The surface we are looking at has two parts: a loop rich in proline, and a strand near the end of the chain whose backbone is open to hydrogen bonding. It belongs to a DUF427 domain-containing protein from Enterobacterales, and the binder covering it is a nanobody. All structures and binding outcomes in this ranked series of mutants are computed, not measured.

Here is the target: MSDLVSASGKPVKIPGPDHPITLTRYPARVVVRAAGQTLADSRNVLILQEATYPPVFYFPREDVNRALLQKNEHVSYCPYKGDCSYFSLVLNGEQEANVAWSYEMPYNAVVAIKDHLAFYPDKVTEIRTEA

And here is the starting nanobody: EVQLVESGGGVVQPGGSLRLSCAASGFTSSILGDYWYRQAAGIERELIAAILADGTTNYVDSVKGRFTISRDNSENTMYLQMNSLRAEDTGLYYCARYSLVTSSSSSSRRLSMSWGQGTLVTVSS

The predicted pose of the binder on its target:
Amino acid sequence: MSDLVSASGKPVKIPGPDHPITLTRYPARVVVRAAGQTLADSRNVLILQEATYPPVFYFPREDVNRALLQKNEHVSYCPYKGDCSYFSLVLNGEQEANVAWSYEMPYNAVVAIKDHLAFYPDKVTEIRTEA
Amino acid sequence: EVQLVESGGGVVQPGGSLRLSCAASGFTSSILGDYWYRQAAGIERELIAAILADGTTNYVDSVKGRFTISRDNSENTMYLQMNSLRAEDTGLYYCARYSLVTSSSSSSRRLSMSWGQGTLVTVSS
């Protein structure tokens, strides 16, 4: 089999039995707290399970307090999901780099996470669920 | 909070086997996944095996067919059976648990990743 590449020449891979990716709707409210603020609050969270990695909660953009976030210059690439943008938490002149990320042009296998953000649990105060 | 303690590391010859254990204690309301990581000297910690809440297992290519993760819920313990060990398997092995944890005074649950201290595996002739 030939390898797939993106228009920019980056390797592209399709999820399968050797690297499964699943997306399911999480059936409860999820709240993200940071710097004394509610950063996200959603009942429409997707949970992404990828291969061996711990699951990731993806929040619809409209449920995130984006006034507290600023896109920064850091980028990364996943052959399964595409190019990834990163966001800093900015409050009262202080900032915490790379607290959240988003795949703004996700590949077809994960198109459902378009217009969603995810958060690093160790860079926020808490991520909690409520019924 | 969840506490994890690894055991079973040691020195073994190439081709040998070891079984690592990870005993869990503390409050948890649901487990999202249990994991084994390893860290060789000078290298970042590498996720190598997972067992999900529904019992599904996944492995990185370098250990597929040689390592088996399992969980015994009655003993609140997870295991890593390592067969056909190679020199490149040498490292510090950590277990981790990703779970939703309930406080005694709240109906809300917090997402938490807990780690063990690690157990050393040395594969040398």

Numbering runs sequentially along each chain and follows no antibody scheme. At the target's loop, binder residues L32, Y35, Y98 and M113 gather around P54 and P55, while binder L47, A50, L52 and N58 cover target Q49, A51, T52 and Y53. At the strand, R109 and L111 in the binder's CDR3 form backbone hydrogen bonds with target T129 and I127. Binder K64 adds a salt bridge to target D18.

## L111K

Taken alone, the L111K mutant is predicted to bind far less tightly than the starting design. The leucine rests against target I127 and pairs with its backbone, whereas with lysine the nanobody has no reliable placement. A charged group is probably unwelcome against this nonpolar patch.

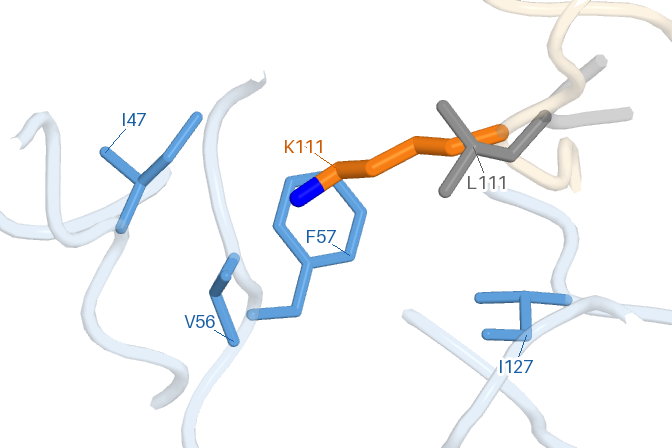
L111K is laid onto the earlier pose, with the old side chain gray, the new one orange, and target I47, V56, F57 and I127 blue. The close-ups each come from a single predicted structure, whose polar contacts are dashed; some don't hold up in repeat predictions, and the text doesn't count them.

## Y35N/R110Y

Introduced into this binder, Y35N/R110Y is a large setback for predicted binding. Beforehand, Y35 in CDR1 lies against target P54, and R110 in CDR3 against target E126. Afterward the docking is uncertain. Losing an aromatic ring beside a proline is a plausible cause, but we cannot separate the two mutations.

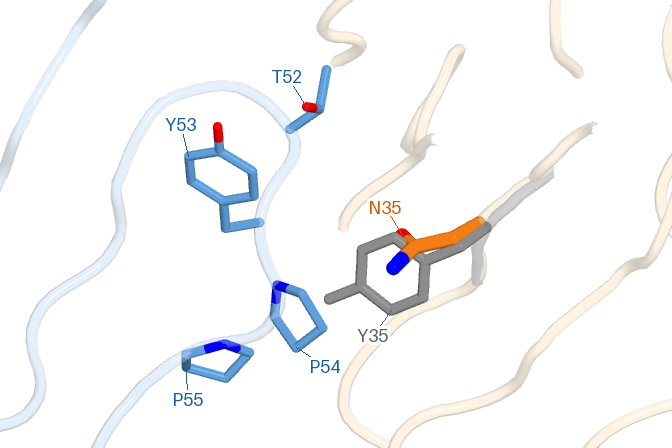
Y35N is overlaid on the earlier pose beside target T52, Y53, P54 and P55.

## L111I

Next to the starting design, the L111I mutant is expected to bind far worse. Isoleucine is just as hydrophobic as the leucine that meets target I127, yet no dependable complex emerges. So shape seems to matter here too, and branching next to the backbone may spoil the fit.

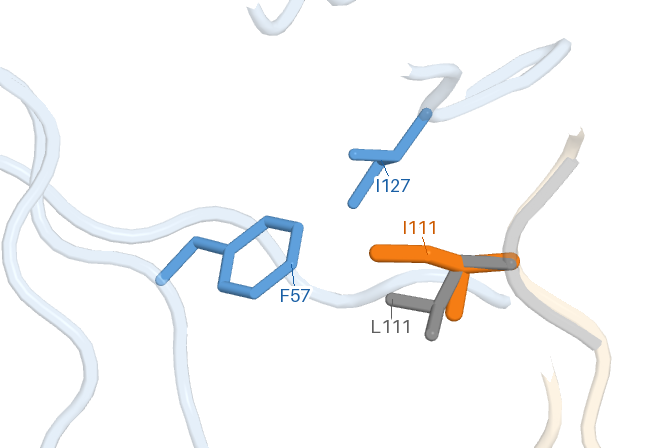
L111I is shown with target F57 and I127.

## R109Y

On its own, R109Y is predicted to tighten binding. This CDR3 position keeps its backbone hydrogen bond to target T129, and the new ring settles against target A131. Elsewhere, binder L100 now meets target T129, and binder L111 reaches target F57. The tyrosine may help seat the whole loop along the strand. We carry it forward in the best design so far.

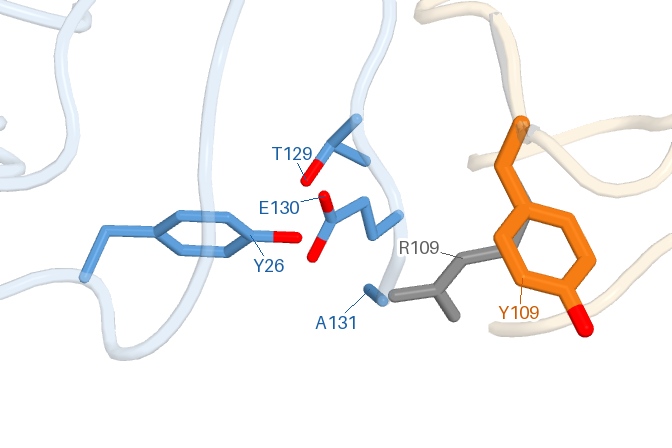
R109Y appears with target Y26, T129, E130 and A131.

## Y98I/R110E

Added to that design, Y98I/R110E is a severe setback for modelled binding. In CDR3, Y98 spans target P54 and P55, while R110 now only grazes target E126, I127 and R128. The mutant cannot be placed with confidence. I suspect isoleucine cannot cover two prolines as a broad ring does, though the charge reversal may contribute.

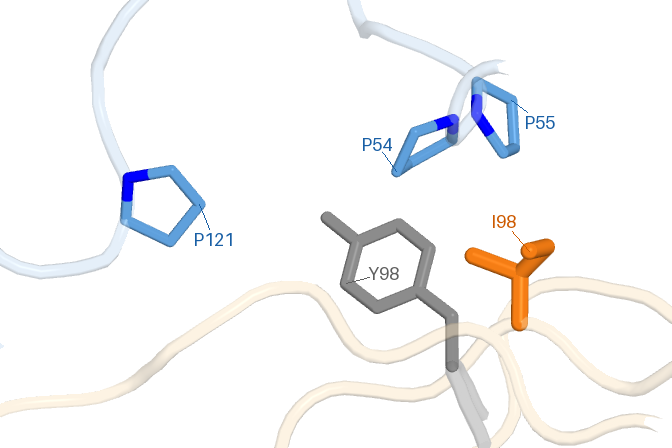
Y98I is shown with target P54, P55 and P121.

## Y35F/L111M

Next to the best design so far, Y35F/L111M is computed to bind far worse. Both mutations look mild: one removes the hydroxyl from the ring on target P54, and the other puts a flexible, unbranched chain where leucine meets target F57 and I127. Even so, the binding arrangement becomes uncertain, and either could be responsible.

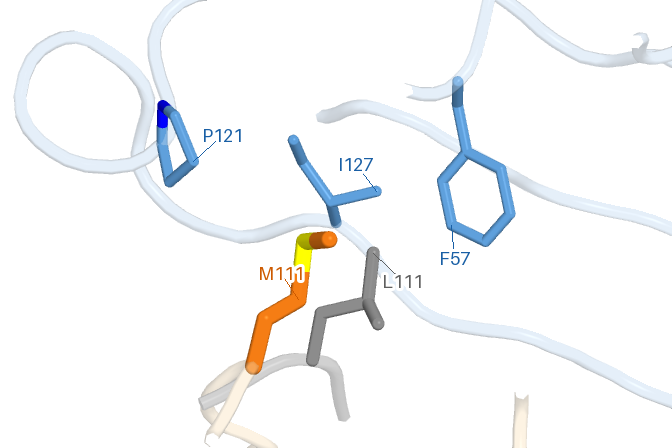
L111M appears with target F57, P121 and I127.

## L52W/Y59W

Taken as a pair, L52W/Y59W is predicted to bind far less tightly than the best design so far. In CDR2, L52 leans on target Q49 and Y59 just brushes target T52. With two tryptophans there, no trustworthy pose appears. Crowding at either position is a reasonable guess.

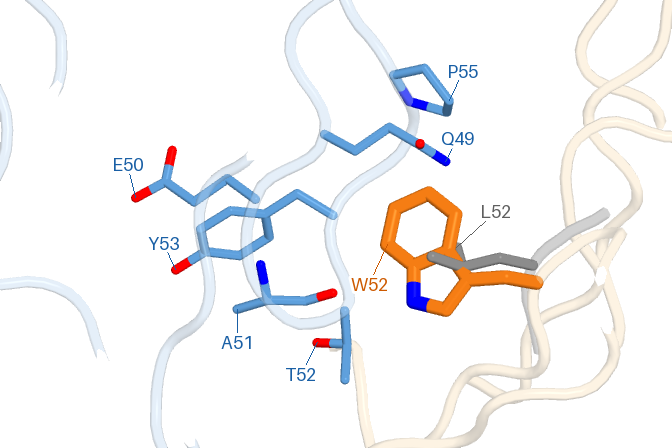
L52W is shown with target Q49 through Y53, and P55.

## L32T/R110T

In this binder, L32T/R110T is a major setback for expected binding. L32 in CDR1 covers target P55, and binder R110 skims the target's strand. The mutant's contacts are too uncertain to read. Threonine, shorter and more polar than leucine, may cover the proline poorly, although neither mutation is tested alone.

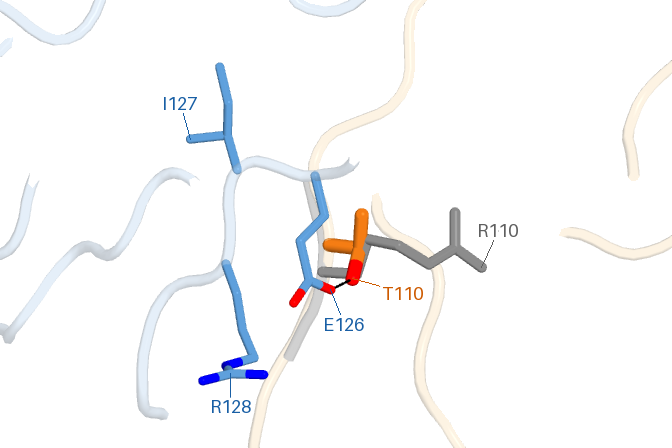
R110T appears with target E126, I127 and R128.

## M113Y

Compared with the best design so far, M113Y is modelled to bind far worse. This CDR3 methionine shares target P54 with binder Y35 and Y98, and its replacement leaves no convincing complex. Perhaps a flexible chain fits that corner where a third rigid ring cannot.

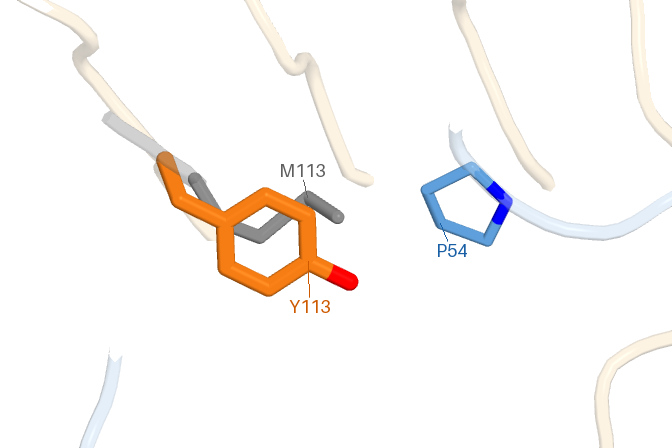
M113Y is laid onto the earlier pose beside target P54.

## N58K/L111V

Together, N58K/L111V is expected to loosen binding greatly. N58 in CDR2 touches target A51 and T52 and hydrogen bonds to the A51 backbone, while binder L111 sits on target F57 and I127. The mutant has no reliable placement. Valine branches next to the backbone as isoleucine does, which makes it a suspect without clearing the lysine.

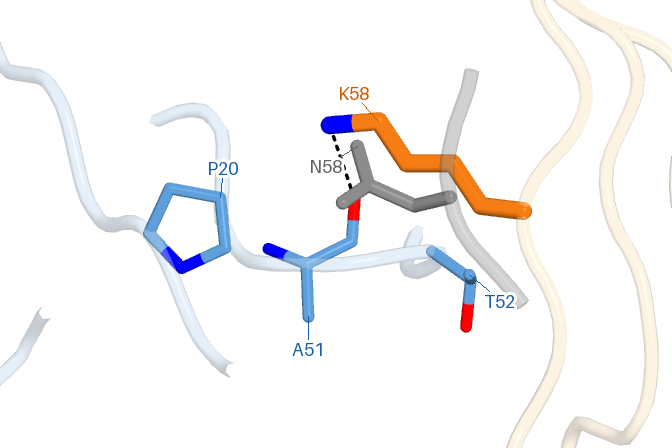
N58K is shown with target P20, A51 and T52.

## N58R/S103D

Introduced into this binder, N58R/S103D is an improvement for predicted binding. Arginine keeps the asparagine's contacts with target A51 and T52, hydrogen bond included, and its longer chain reaches target P20. In CDR3, S103 has no lasting target contact, but the aspartate replacing it forms a salt bridge with target R128.

Binder S108 also gains a hydrogen bond to that arginine, and binder R110 comes close to it, a meeting of like charges that the aspartate may soften. Either mutation could supply the gain, and both go forward alongside R109Y.

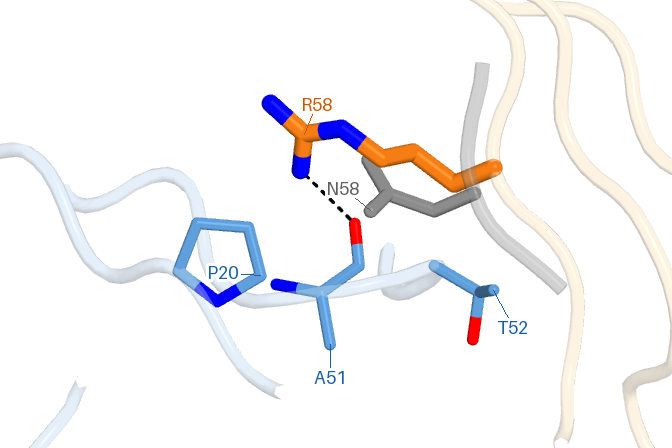
N58R appears with target P20, A51 and T52.

## S105G/S112V

Next to the best design so far, S105G/S112V is predicted to bind better. Neither CDR3 position holds a steady contact with the target, before or after. Elsewhere, binder R110 now rests against target R128, and binder R58 loses its hydrogen bond to target A51. These contacts do not clearly explain the gain, which may come from the loop's preferred shape. We keep both mutations.

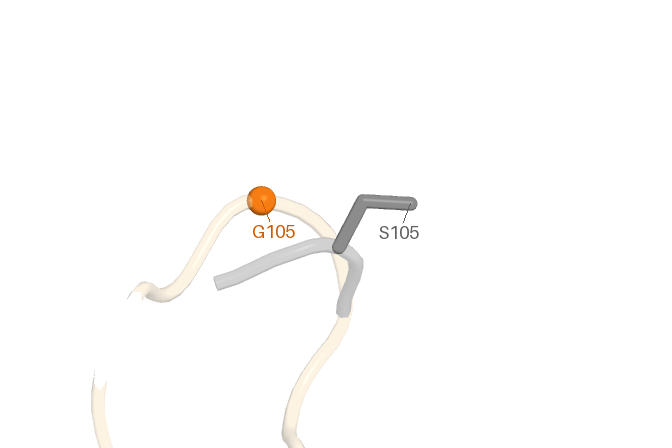
S105G is shown with no target residue near enough to draw.

## L32Q/Y35G

Taken as a pair, L32Q/Y35G is computed to bind far less tightly than the best design so far. The original CDR1 residues cover target P55 and P54 respectively. One turns polar, the other loses its side chain, and the docking becomes unreliable, plausibly because both prolines lose nonpolar cover.

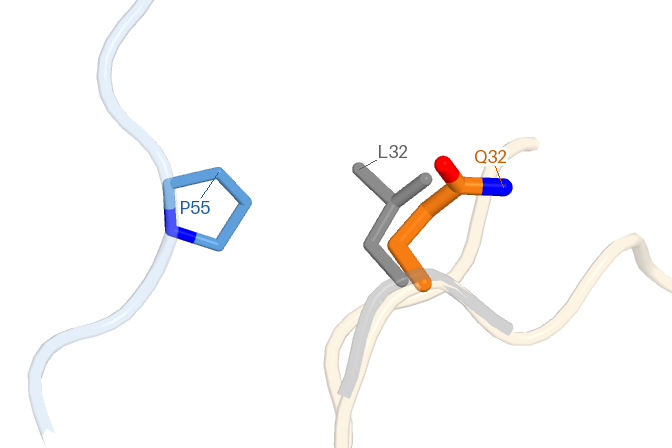
L32Q is overlaid on the earlier pose beside target P55.

## Y35M

Introduced by itself, Y35M is a large setback for modelled binding. Here we see binder position 35 in isolation: without the tyrosine on target P54, there is no dependable pose. Methionine is nonpolar, so the site seems to need something more particular, perhaps the flat ring, its hydroxyl or both.

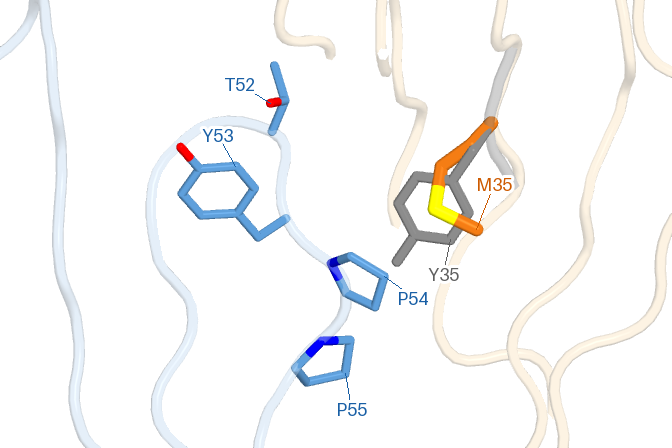
Y35M is laid onto the earlier pose with target T52, Y53, P54 and P55.

## M113Q

Against the best design so far, M113Q is expected to bind worse. Glutamine has about the length of methionine but does not hold the contact with target P54, and binder L111 loses touch with target F57. Recalling M113Y, we can infer that this position suits a side chain that is both slim and nonpolar.

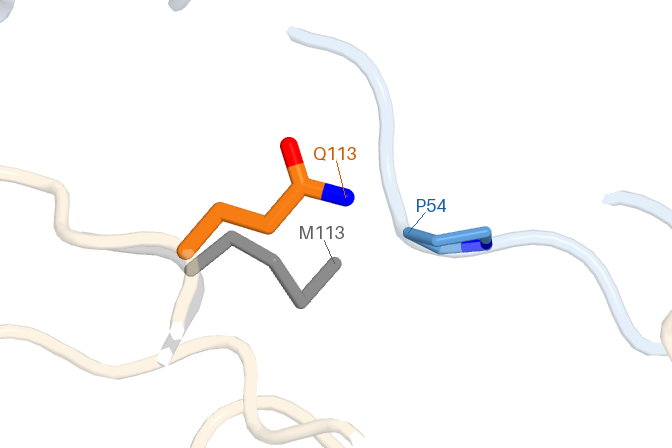
M113Q appears with target P54.

## Y59F

Taken alone, the Y59F mutant is predicted to bind about as tightly as the best design so far. Either ring only brushes target T52, so the hydroxyl seems dispensable. Binder R58 regains its hydrogen bond to the backbone of target A51, with no evident benefit. The tyrosine stays.

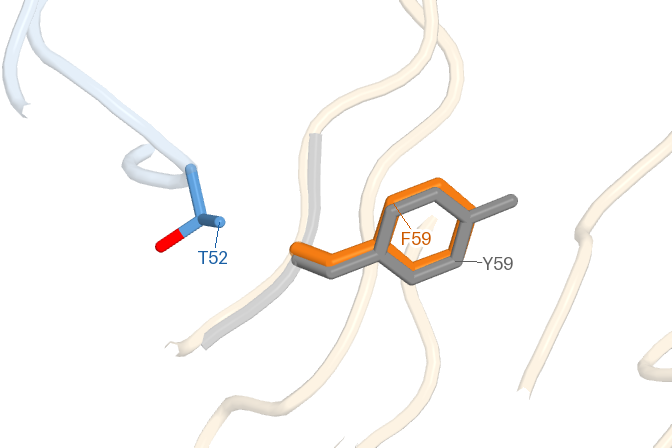
Y59F is shown with target T52.

## Y59P/Y98G

In this binder, Y59P/Y98G is a severe setback for computed binding. Glycine removes the ring spanning target P54 and P55, and proline replaces a residue that scarcely meets target T52. No credible pose remains. The missing ring is a likely cause, though proline could also distort the nanobody's backbone.

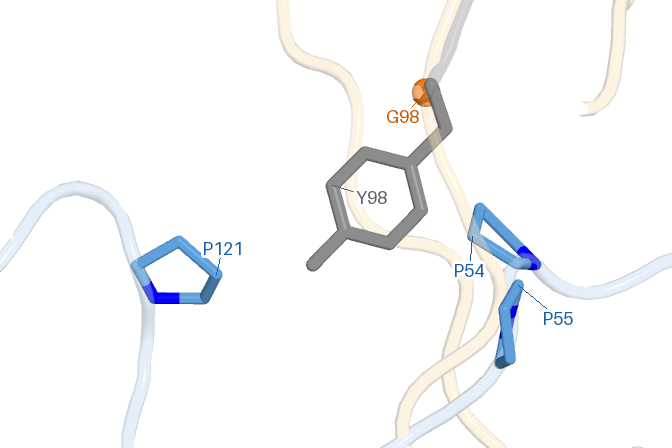
Y98G is overlaid on the earlier pose with target P54, P55 and P121.

## What this target wants

The best design overall carries N58R/S103D/S105G/R109Y/S112V and is predicted to bind far better than the start, with a confidently modelled interface.

Here is its sequence: EVQLVESGGGVVQPGGSLRLSCAASGFTSSILGDYWYRQAAGIERELIAAILADGTTRYVDSVKGRFTISRDNSENTMYLQMNSLRAEDTGLYYCARYSLVTDSGSSSYRLVMSWGQGTLVTVSS

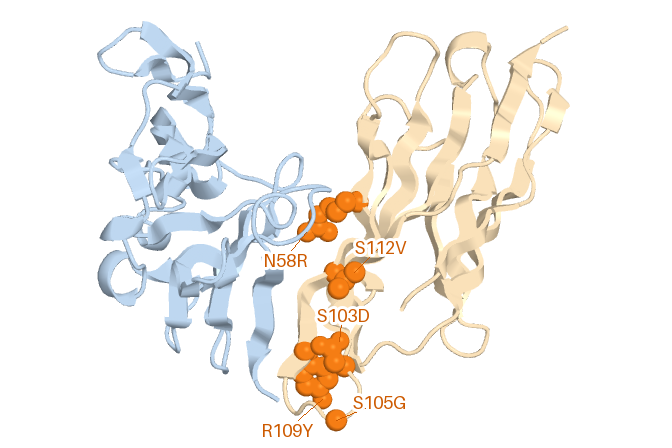
The whole final complex shows the target in pale blue and the binder in pale orange, with side chains that differ from the start as orange spheres.

The predictions favor, first, close nonpolar cover for target P54 and P55: tyrosines at binder positions 35 and 98, leucine at 32 and methionine at 113. Single mutations support this at 35 and 113, while the case for 32 and 98 rests on double mutants.

Second, they favor a CDR3 that pairs with the backbone of the target's strand, with leucine at binder position 111 against target F57 and I127, and tyrosine at 109 against target A131.

Third, they favor two pairs of changes whose members we cannot credit separately. One puts a long arginine at binder position 58 beside target P20, and an aspartate at 103 opposite target R128. The other puts glycine at 105 and valine at 112, neither in steady contact with the target.

What the predictions discourage is charge or branching next to the backbone at binder position 111, a bulky ring or polar amide at 113, and giving up the tyrosines over the prolines. At these central positions, shape appears to count along with hydrophobicity, and even exchanging leucine for isoleucine can carry a large predicted cost.